# Varying a minibinder against the response regulator DivK

The binder studied here covers a mostly helical surface of the polar-differentiation response regulator DivK from Chloroflexota. Alanine, isoleucine and methionine side chains lie in the middle of this surface, with charged and polar residues around them.

Target sequence: MILDKKRIFYFEDDPRNRAIAQMILEHSGAVFGFDRWGSANGIMRLLGFAPIDMILLDLMYPNNVTGYDILRMIKAEPALAGIPVVAVSAADAASEIPKARAAGFSGYIAKPIDMRLFPKQLAEILNHQQVWHGR

The starting design has 71 residues and meets the target mainly through the second and third of its three helices.

Starting sequence: ALAEIARRAERLAERLVRRRERESEGVSQAESESLDDATQDLVRFVARATKGNEALYYRAISRIQEWWARQ

Co-folded model of the target and the binder:
């Protein structure tokens, strides 16, 4: 399995998006963790899931929180700073990819995720390849 | 199995629509946890119903994505 035993955590408020990602990634062998973002709990949830191979972030959250804010918080935590963080977003990819790359995301994948491509995209990022997919 | 998967996905989508309609009134932590549990039940059911059948698994996921995209 292409993601065998990889530990992947996804912040996503929509349970449907979480379920789709979970089914795809667990079928590929991943250990899947998820939560909705809450300012008091998010970093603690990640630390509790460690060791982490990859973090997936939506870019838009309630209360004017963005995935860029969350990325800064993750990188400020020494135990998490080295983990690749991948944007998974419905935002316009042409305008968003340059910003995500400059902010230090390790990759970008446009929603809706493609069930056959998504595991390969994540495996490529884990293998230090460039994945900046708008669709 | 695809028909039952579709029914379960539809029922979960209906719960999520009702929750969205009530967001201005507030959604409790207990309700959010109940929706998470229902979502996990669907994930487990799909895994069981498609076990050993790769083609059926991909068809199930595709069907669920199509259903939820109608929302």
């Amino acid at each position: 399995m292409i993601l065998d035993k990889k530990r992947i955590f996804y912040f996503e408020d929509d349970p449907r998006n979480r379920a789709i990602a979970q089914m795809i990634l667990e079928h590929s062998g991943a250990v899947f963790g998820f939560d909705r973002w809450g300012s008091a709990n998010g970093i603690m949830r990640l630390l509790g899931f460690a060791p982490i191979d990859m973090i997936l972030l939506d870019l838009m959250y309630p209360n004017n929180v963005t995935g860029y804010d969350i990325l800064r918080m993750i990188k400020a935590e020494p135990a998490l700073a080295g983990i690749p963080v991948v944007a998974v977003s419905a935002a316009d990819a042409a305008s968003e990819i340059p910003k995500a790359r400059a902010a230090g995301f390790s990759g970008y994948i446009a929603k809706p995720i493609d069930m056959r491509l998504f595991p390969k995209q994540l495996a490529e990022i884990l293998n230090h390849q460039q994945v900046w997919h708008g669709r | 199995a695809l028909a039952e998967i579709a029914r379960r996905a539809e029922r979960l989508a209906e719960r999520l629509v009702r929750r969205r309609e009530r967001e201005s009134e507030g959604v409790s932590q207990a309700e959010s946890e109940s929706l998470d549990d229902a979502t996990q039940d669907l994930v487990r059911f799909v895994a069981r119903a498609t076990k050993g059948n790769e083609a059926l698994y991909y068809r199930a996921i595709s069907r669920i994505q199509e259903w939820w995209a109608r929302q």

All structures and binding effects described here are computed predictions, not laboratory measurements. Each step alters the current lead, meaning the best design so far, and is judged against it.

## Step 1: V43A+E54H

On binder helix 2, Val43 rests against the target's Ala19, Gln22 and Met23, while Glu54 on helix 3 hydrogen-bonds to target His27. The pair of changes is predicted to be damaging, so the starting design stays. His54 keeps the hydrogen bond, but Ala43 reaches only Gln22, and binder Gln40 loses its bond to that residue. Lost nonpolar packing is a likely cause, although this step cannot separate the changes.

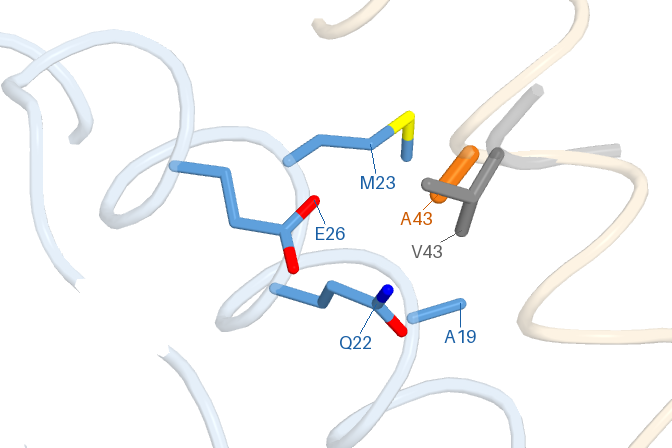
V43A beside target Ala19, Gln22, Met23 and Glu26, with the old side chain gray, the new one orange and the target's residues blue. The close-ups each come from a single predicted structure, whose polar contacts are dashed; only those that persist from model to model count as bonds in the text.

## Step 2: V43Y+W68E

Val43 is replaced together with Trp68 of helix 3, whose ring covers target Arg16, Ala19 and Ile20. Predicted binding is reduced, and both changes are dropped. The binder sits differently, with Tyr43 against target Pro15 and Arg16 and Glu68 lacking a lasting partner. Crowding by tyrosine, loss of the tryptophan, or both could be responsible.

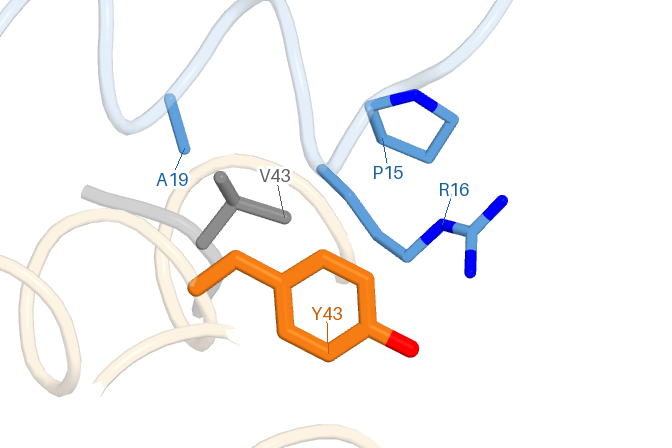
V43Y near target Pro15, Arg16 and Ala19, with the old binder superimposed on the new pose.

## Step 3: S32L

Ser32, on binder helix 2, only grazes Arg36 in a target loop. The leucine variant is a better predicted binder and becomes the current lead. Leu32 lies against Arg36, and binder Ile61 gains contact with target Ile24. Arginine has a hydrocarbon stem beneath its charged tip, which leucine probably covers better than the small, polar serine.

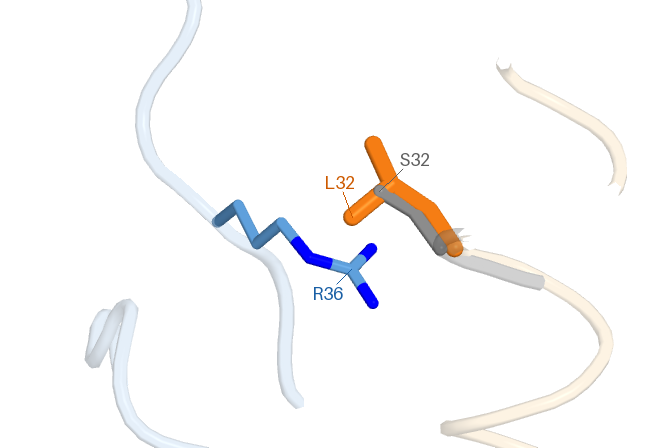
S32L next to target Arg36.

## Step 4: V43F

Phenylalanine replaces the binder valine that sits among target Ala19, Gln22 and Met23. The predicted effect is strongly negative, and valine stays. The binder can no longer be placed reliably on the target, so there are no new contacts to read. The ring is plausibly too large for the space between the helices.

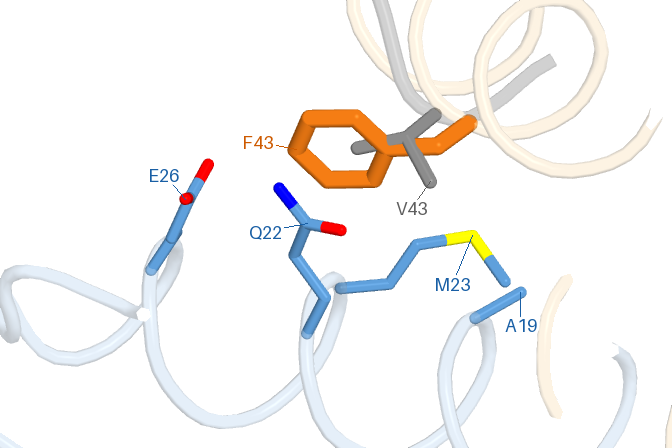
V43F with target Ala19, Gln22, Met23 and Glu26.

## Step 5: Q40L

Gln40 on binder helix 2 hydrogen-bonds to target Gln22. Leucine is predicted to be tolerated, with no gain that would displace the current lead. It cannot form the bond and only brushes Gln22. The bond therefore seems to add little, perhaps because water serves these glutamines about as well.

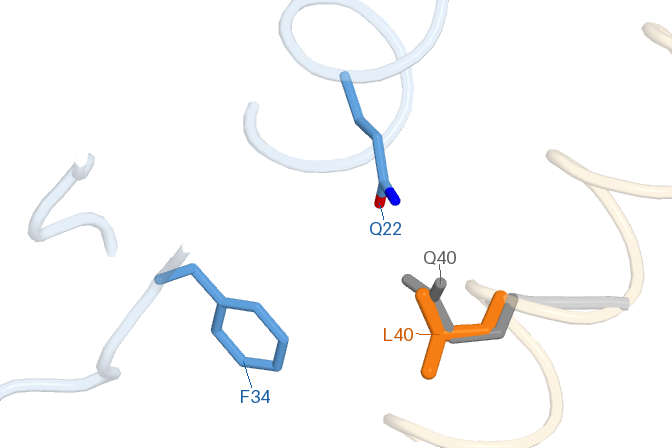
Q40L near target Gln22 and Phe34.

## Step 6: Y58E

Tyr58 on binder helix 3 leans on the target loop residues Met115 and Arg116. With glutamate, the design is predicted to bind more tightly, and the change is carried forward. Glu58 still touches Met115 and forms a salt bridge with Arg116. The charge pairing may help, but a slimmer, more flexible side chain may also simply suit this loop better than a ring.

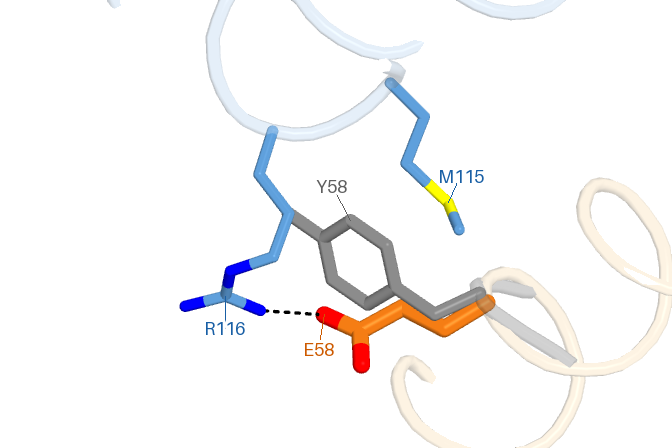
Y58E beside target Met115 and Arg116.

## Step 7: V43E

This change puts a charge in place of binder Val43, the neighbour of target Ala19, Gln22 and Met23. Predicted binding is greatly reduced, and the variant is set aside. Glu43 touches Gln22 and Met23 but not Ala19, while binder Trp68 gains a backbone hydrogen bond to target Arg16. The likely cost is stripping water from a carboxylate in a largely nonpolar site.

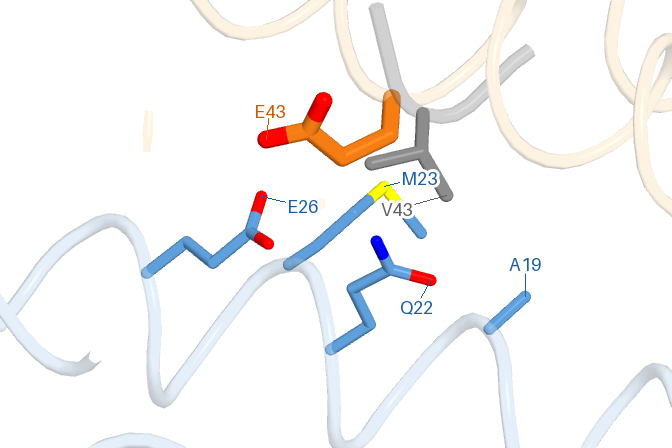
V43E among target Ala19, Gln22, Met23 and Glu26.

## Step 8: L42A

In the current lead, Leu42 on helix 2 contacts target Met23. The alanine variant is a poorer predicted binder, so leucine remains. Ala42 hardly reaches the methionine, and the Trp68 backbone bond seen in the previous step appears again. A larger side chain probably helps enclose Met23 or supports the binder's own helices.

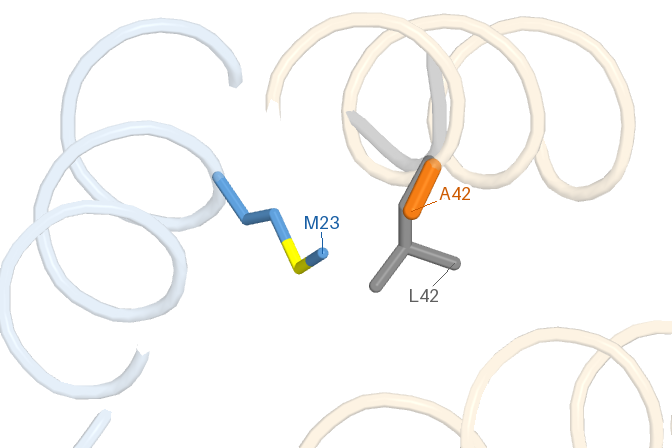
L42A next to target Met23.

## Step 9: E54H

Binder Glu54, the hydrogen-bond partner of target His27, is now changed alone. Predicted binding is essentially unchanged, and the current lead keeps glutamate. His54 also bonds to His27, so either polar residue appears adequate. This points to V43A as the liability in step 1, although the rest of the design has since changed.

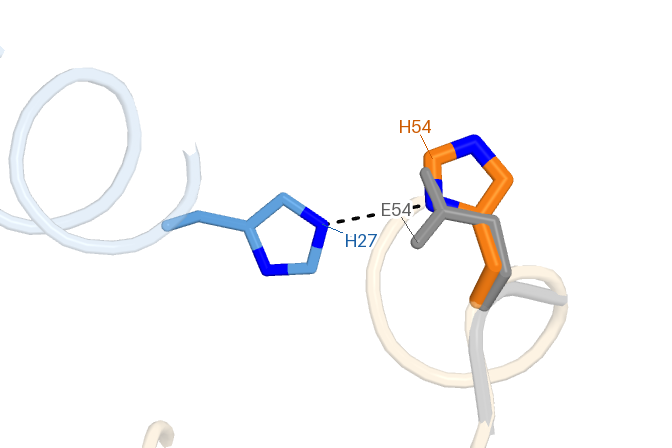
E54H beside target His27.

## Step 10: L16E+L35V

Leu16 on binder helix 1 touches target Pro15 and Arg16, whereas Leu35 on helix 2 has no consistent target contact. Together the changes are predicted to be advantageous, and both enter the current lead. Glu16 retains only Pro15, which binder Val35 and Leu12 now also meet. Closer packing around the proline ring may explain the gain, but neither change can be credited alone.

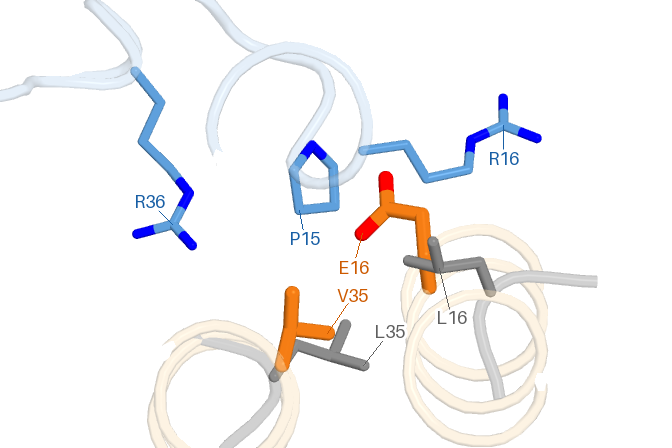
L16E+L35V with target Pro15, Arg16 and Arg36.

## Step 11: L42F

Binder Leu42 now makes only glancing contact with target Ala19. Phenylalanine has a neutral predicted effect and is not adopted. Its ring settles against target Met23, while nearby contacts shift: binder Thr39 gains target Pro15 and binder Leu12 loses it. Taken with step 8, this suggests that position 42 needs nonpolar bulk more than a particular shape.

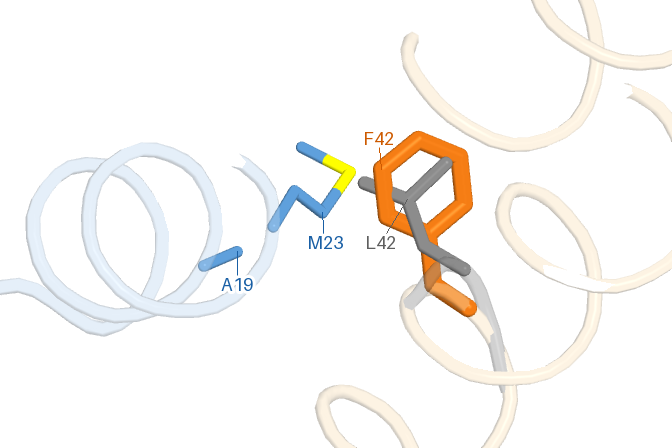
L42F near target Ala19 and Met23.

## Step 12: V35N

Binder Val35, which sits against target Pro15, becomes a polar residue of similar size. The variant is predicted to bind more weakly, and valine is retained. Asn35 makes no persistent target contact, and a new salt bridge from binder Arg19 to target Asp13 does not compensate. The proline ring likely prefers a nonpolar neighbour, and asparagine is also a poor helix former.

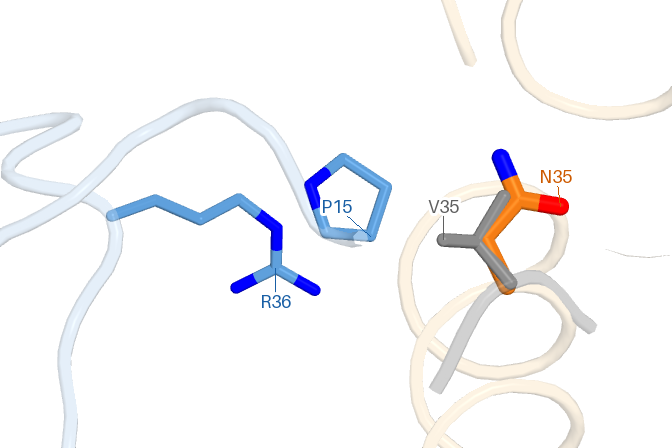
V35N with target Pro15 and Arg36.

## Step 13: E58M+W68Y

On binder helix 3, Glu58 touches target Met115 and pairs with Arg116, while Trp68 lies over target Arg16 and Ile20. The combination is predicted to be tolerated, leaving the current lead in place. Met58 contacts both loop residues without a salt bridge, and Tyr68 keeps the tryptophan's partners. Unless the changes offset each other, neither that charge nor that particular ring is essential.

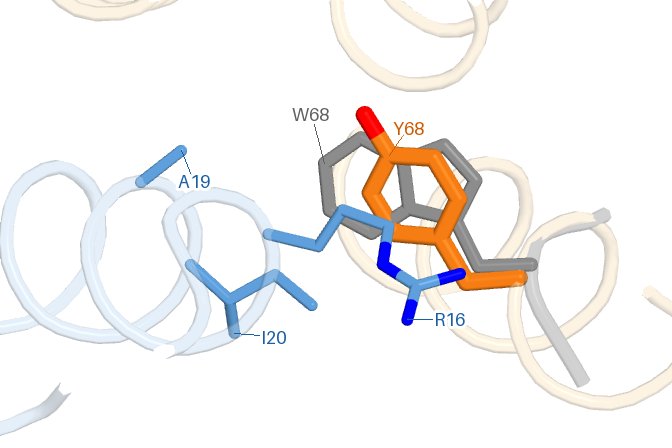
W68Y beside target Arg16, Ala19 and Ile20.

## Step 14: R19K

Arg19 on binder helix 1 is only just within reach of target Asp13. Lysine leaves predicted binding about the same and is not carried forward. Lys19 finds no regular partner, and binder Ile61 loses contact with target Ile24. Exchanging positive residues probably matters little at this edge of the interface.

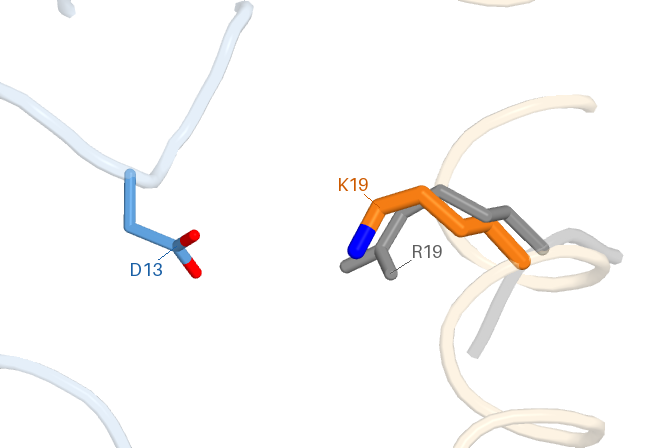
R19K near target Asp13.

## Step 15: L12Y+V43H

Leu12 on binder helix 1 contacts target Pro15, and Val43 occupies its site at target Ala19, Gln22 and Met23. The result is a far poorer predicted binder, which is discarded. Tyr12 touches target Pro15 and Arg16 and hydrogen-bonds to the latter's backbone; His43 bonds to target Glu26 but loses Ala19. Earlier steps make histidine the likelier culprit, though it is not tested alone. Added hydrogen bonds need not make a better design.

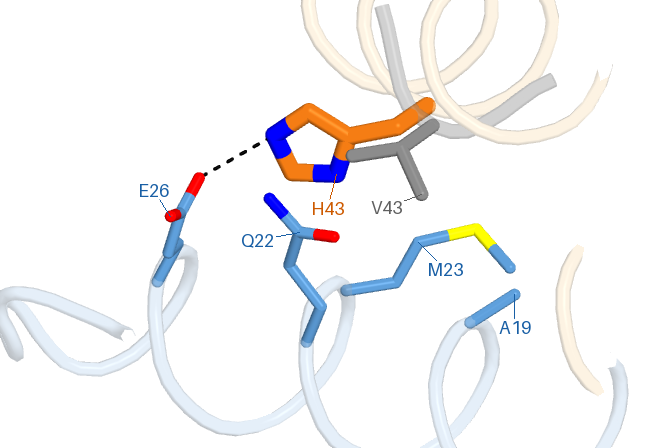
V43H among target Ala19, Gln22, Met23 and Glu26.

## Step 16: D36I+I61Q

Asp36 on binder helix 2 forms salt bridges with target Arg18 and Arg36, and Ile61 on helix 3 nestles against target Met23, Ile24 and Met115. Changing both is predicted to be severely damaging, so neither change is kept. No dependable arrangement of the complex emerges. Removing a charge partner and placing an amide on a nonpolar patch could each contribute.

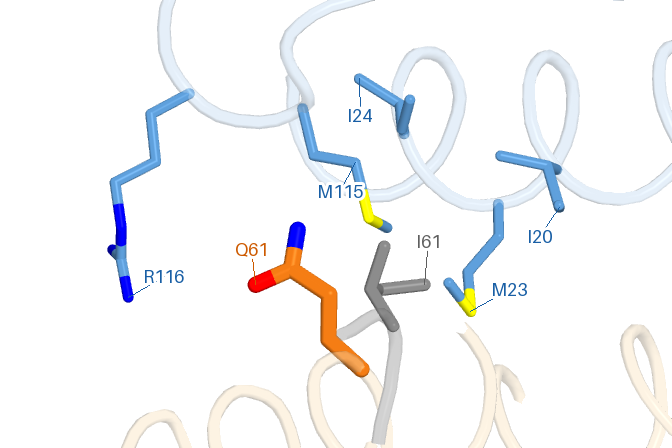
I61Q with target Ile20, Met23, Ile24, Met115 and Arg116.

## Step 17: A13G+W67I

Neither Ala13 on binder helix 1 nor Trp67 on helix 3 touches the target consistently. Predicted binding is improved, and this variant becomes the current lead. Gly13 just skims target Arg16, and Ile67 still has no stable contact. Binder Thr39 replaces Leu12 against target Pro15, and binder Arg19 nears the like-charged target Arg36. These contacts do not explain the gain.

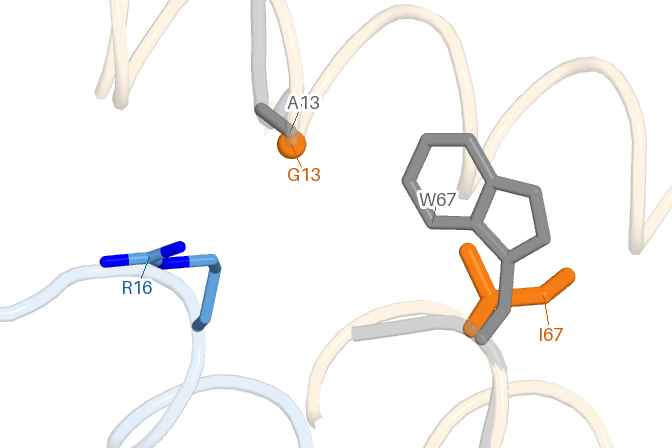
A13G+W67I with target Arg16.

## Step 18: E16R+R20K

On helix 1, binder Glu16 touches target Pro15 near the negative Asp14, while binder Arg20 pairs with target Asp13 near the positive Arg16. The predicted effect is negative, and the current lead stands. The new arginine forms a salt bridge with Asp14 but presses against the target's own Arg16, and Lys20 has no lasting partner. Repulsion and the lost Asp13 pairing may together outweigh the new bridge.

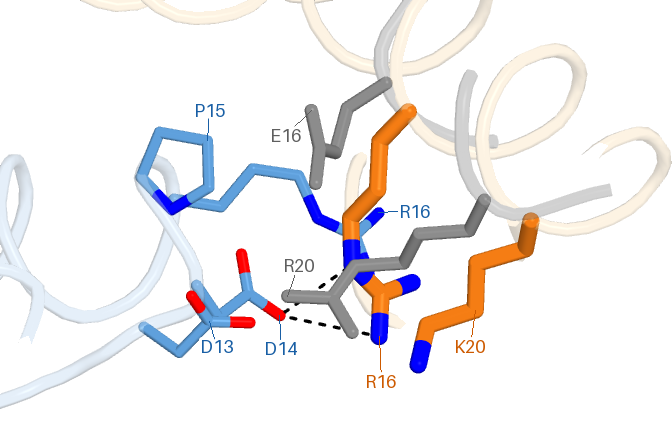
E16R+R20K near target Asp13, Asp14, Pro15 and Arg16.

## What this target wants from a binder

The best design comes from step 17 and carries A13G+L16E+S32L+L35V+Y58E+W67I. It is a far better predicted binder than the starting design.

Final sequence: ALAEIARRAERLGEREVRRRERESEGVSQAELESVDDATQDLVRFVARATKGNEALYERAISRIQEIWARQ

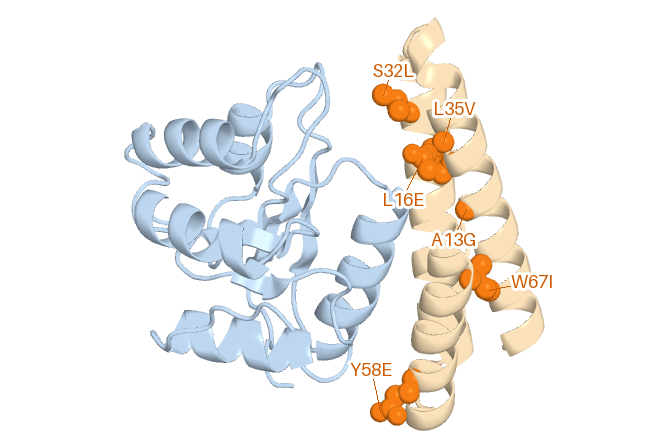
The final complex, with the target pale blue, the binder pale orange and side chains that differ from the start as orange spheres.

The predictions favor a closely fitted nonpolar centre over target Ala19, Ile20, Met23 and Ile24, supplied by binder Val43, Val46, Ile61, Ile64 and Trp68. The evidence is strongest for valine at position 43, since every variant with a smaller, larger or charged residue there fares worse. Around this centre, they favor leucine at binder position 32 against target Arg36, valine at 35 against target Pro15, and a large nonpolar residue at 42. Position 68 appears to accept either tryptophan or tyrosine.

At the rim, the favored design keeps binder Asp36 paired with target Arg18 and Arg36, and binder Arg20 with target Asp13, although neither is tested alone. Glutamate, or possibly methionine, suits position 58 better than tyrosine, while positions 19, 40 and 54 tolerate the alternatives tried. The predictions argue against crowding or charging the centre, shrinking position 42, making position 35 polar, and trading snug packing for extra hydrogen bonds.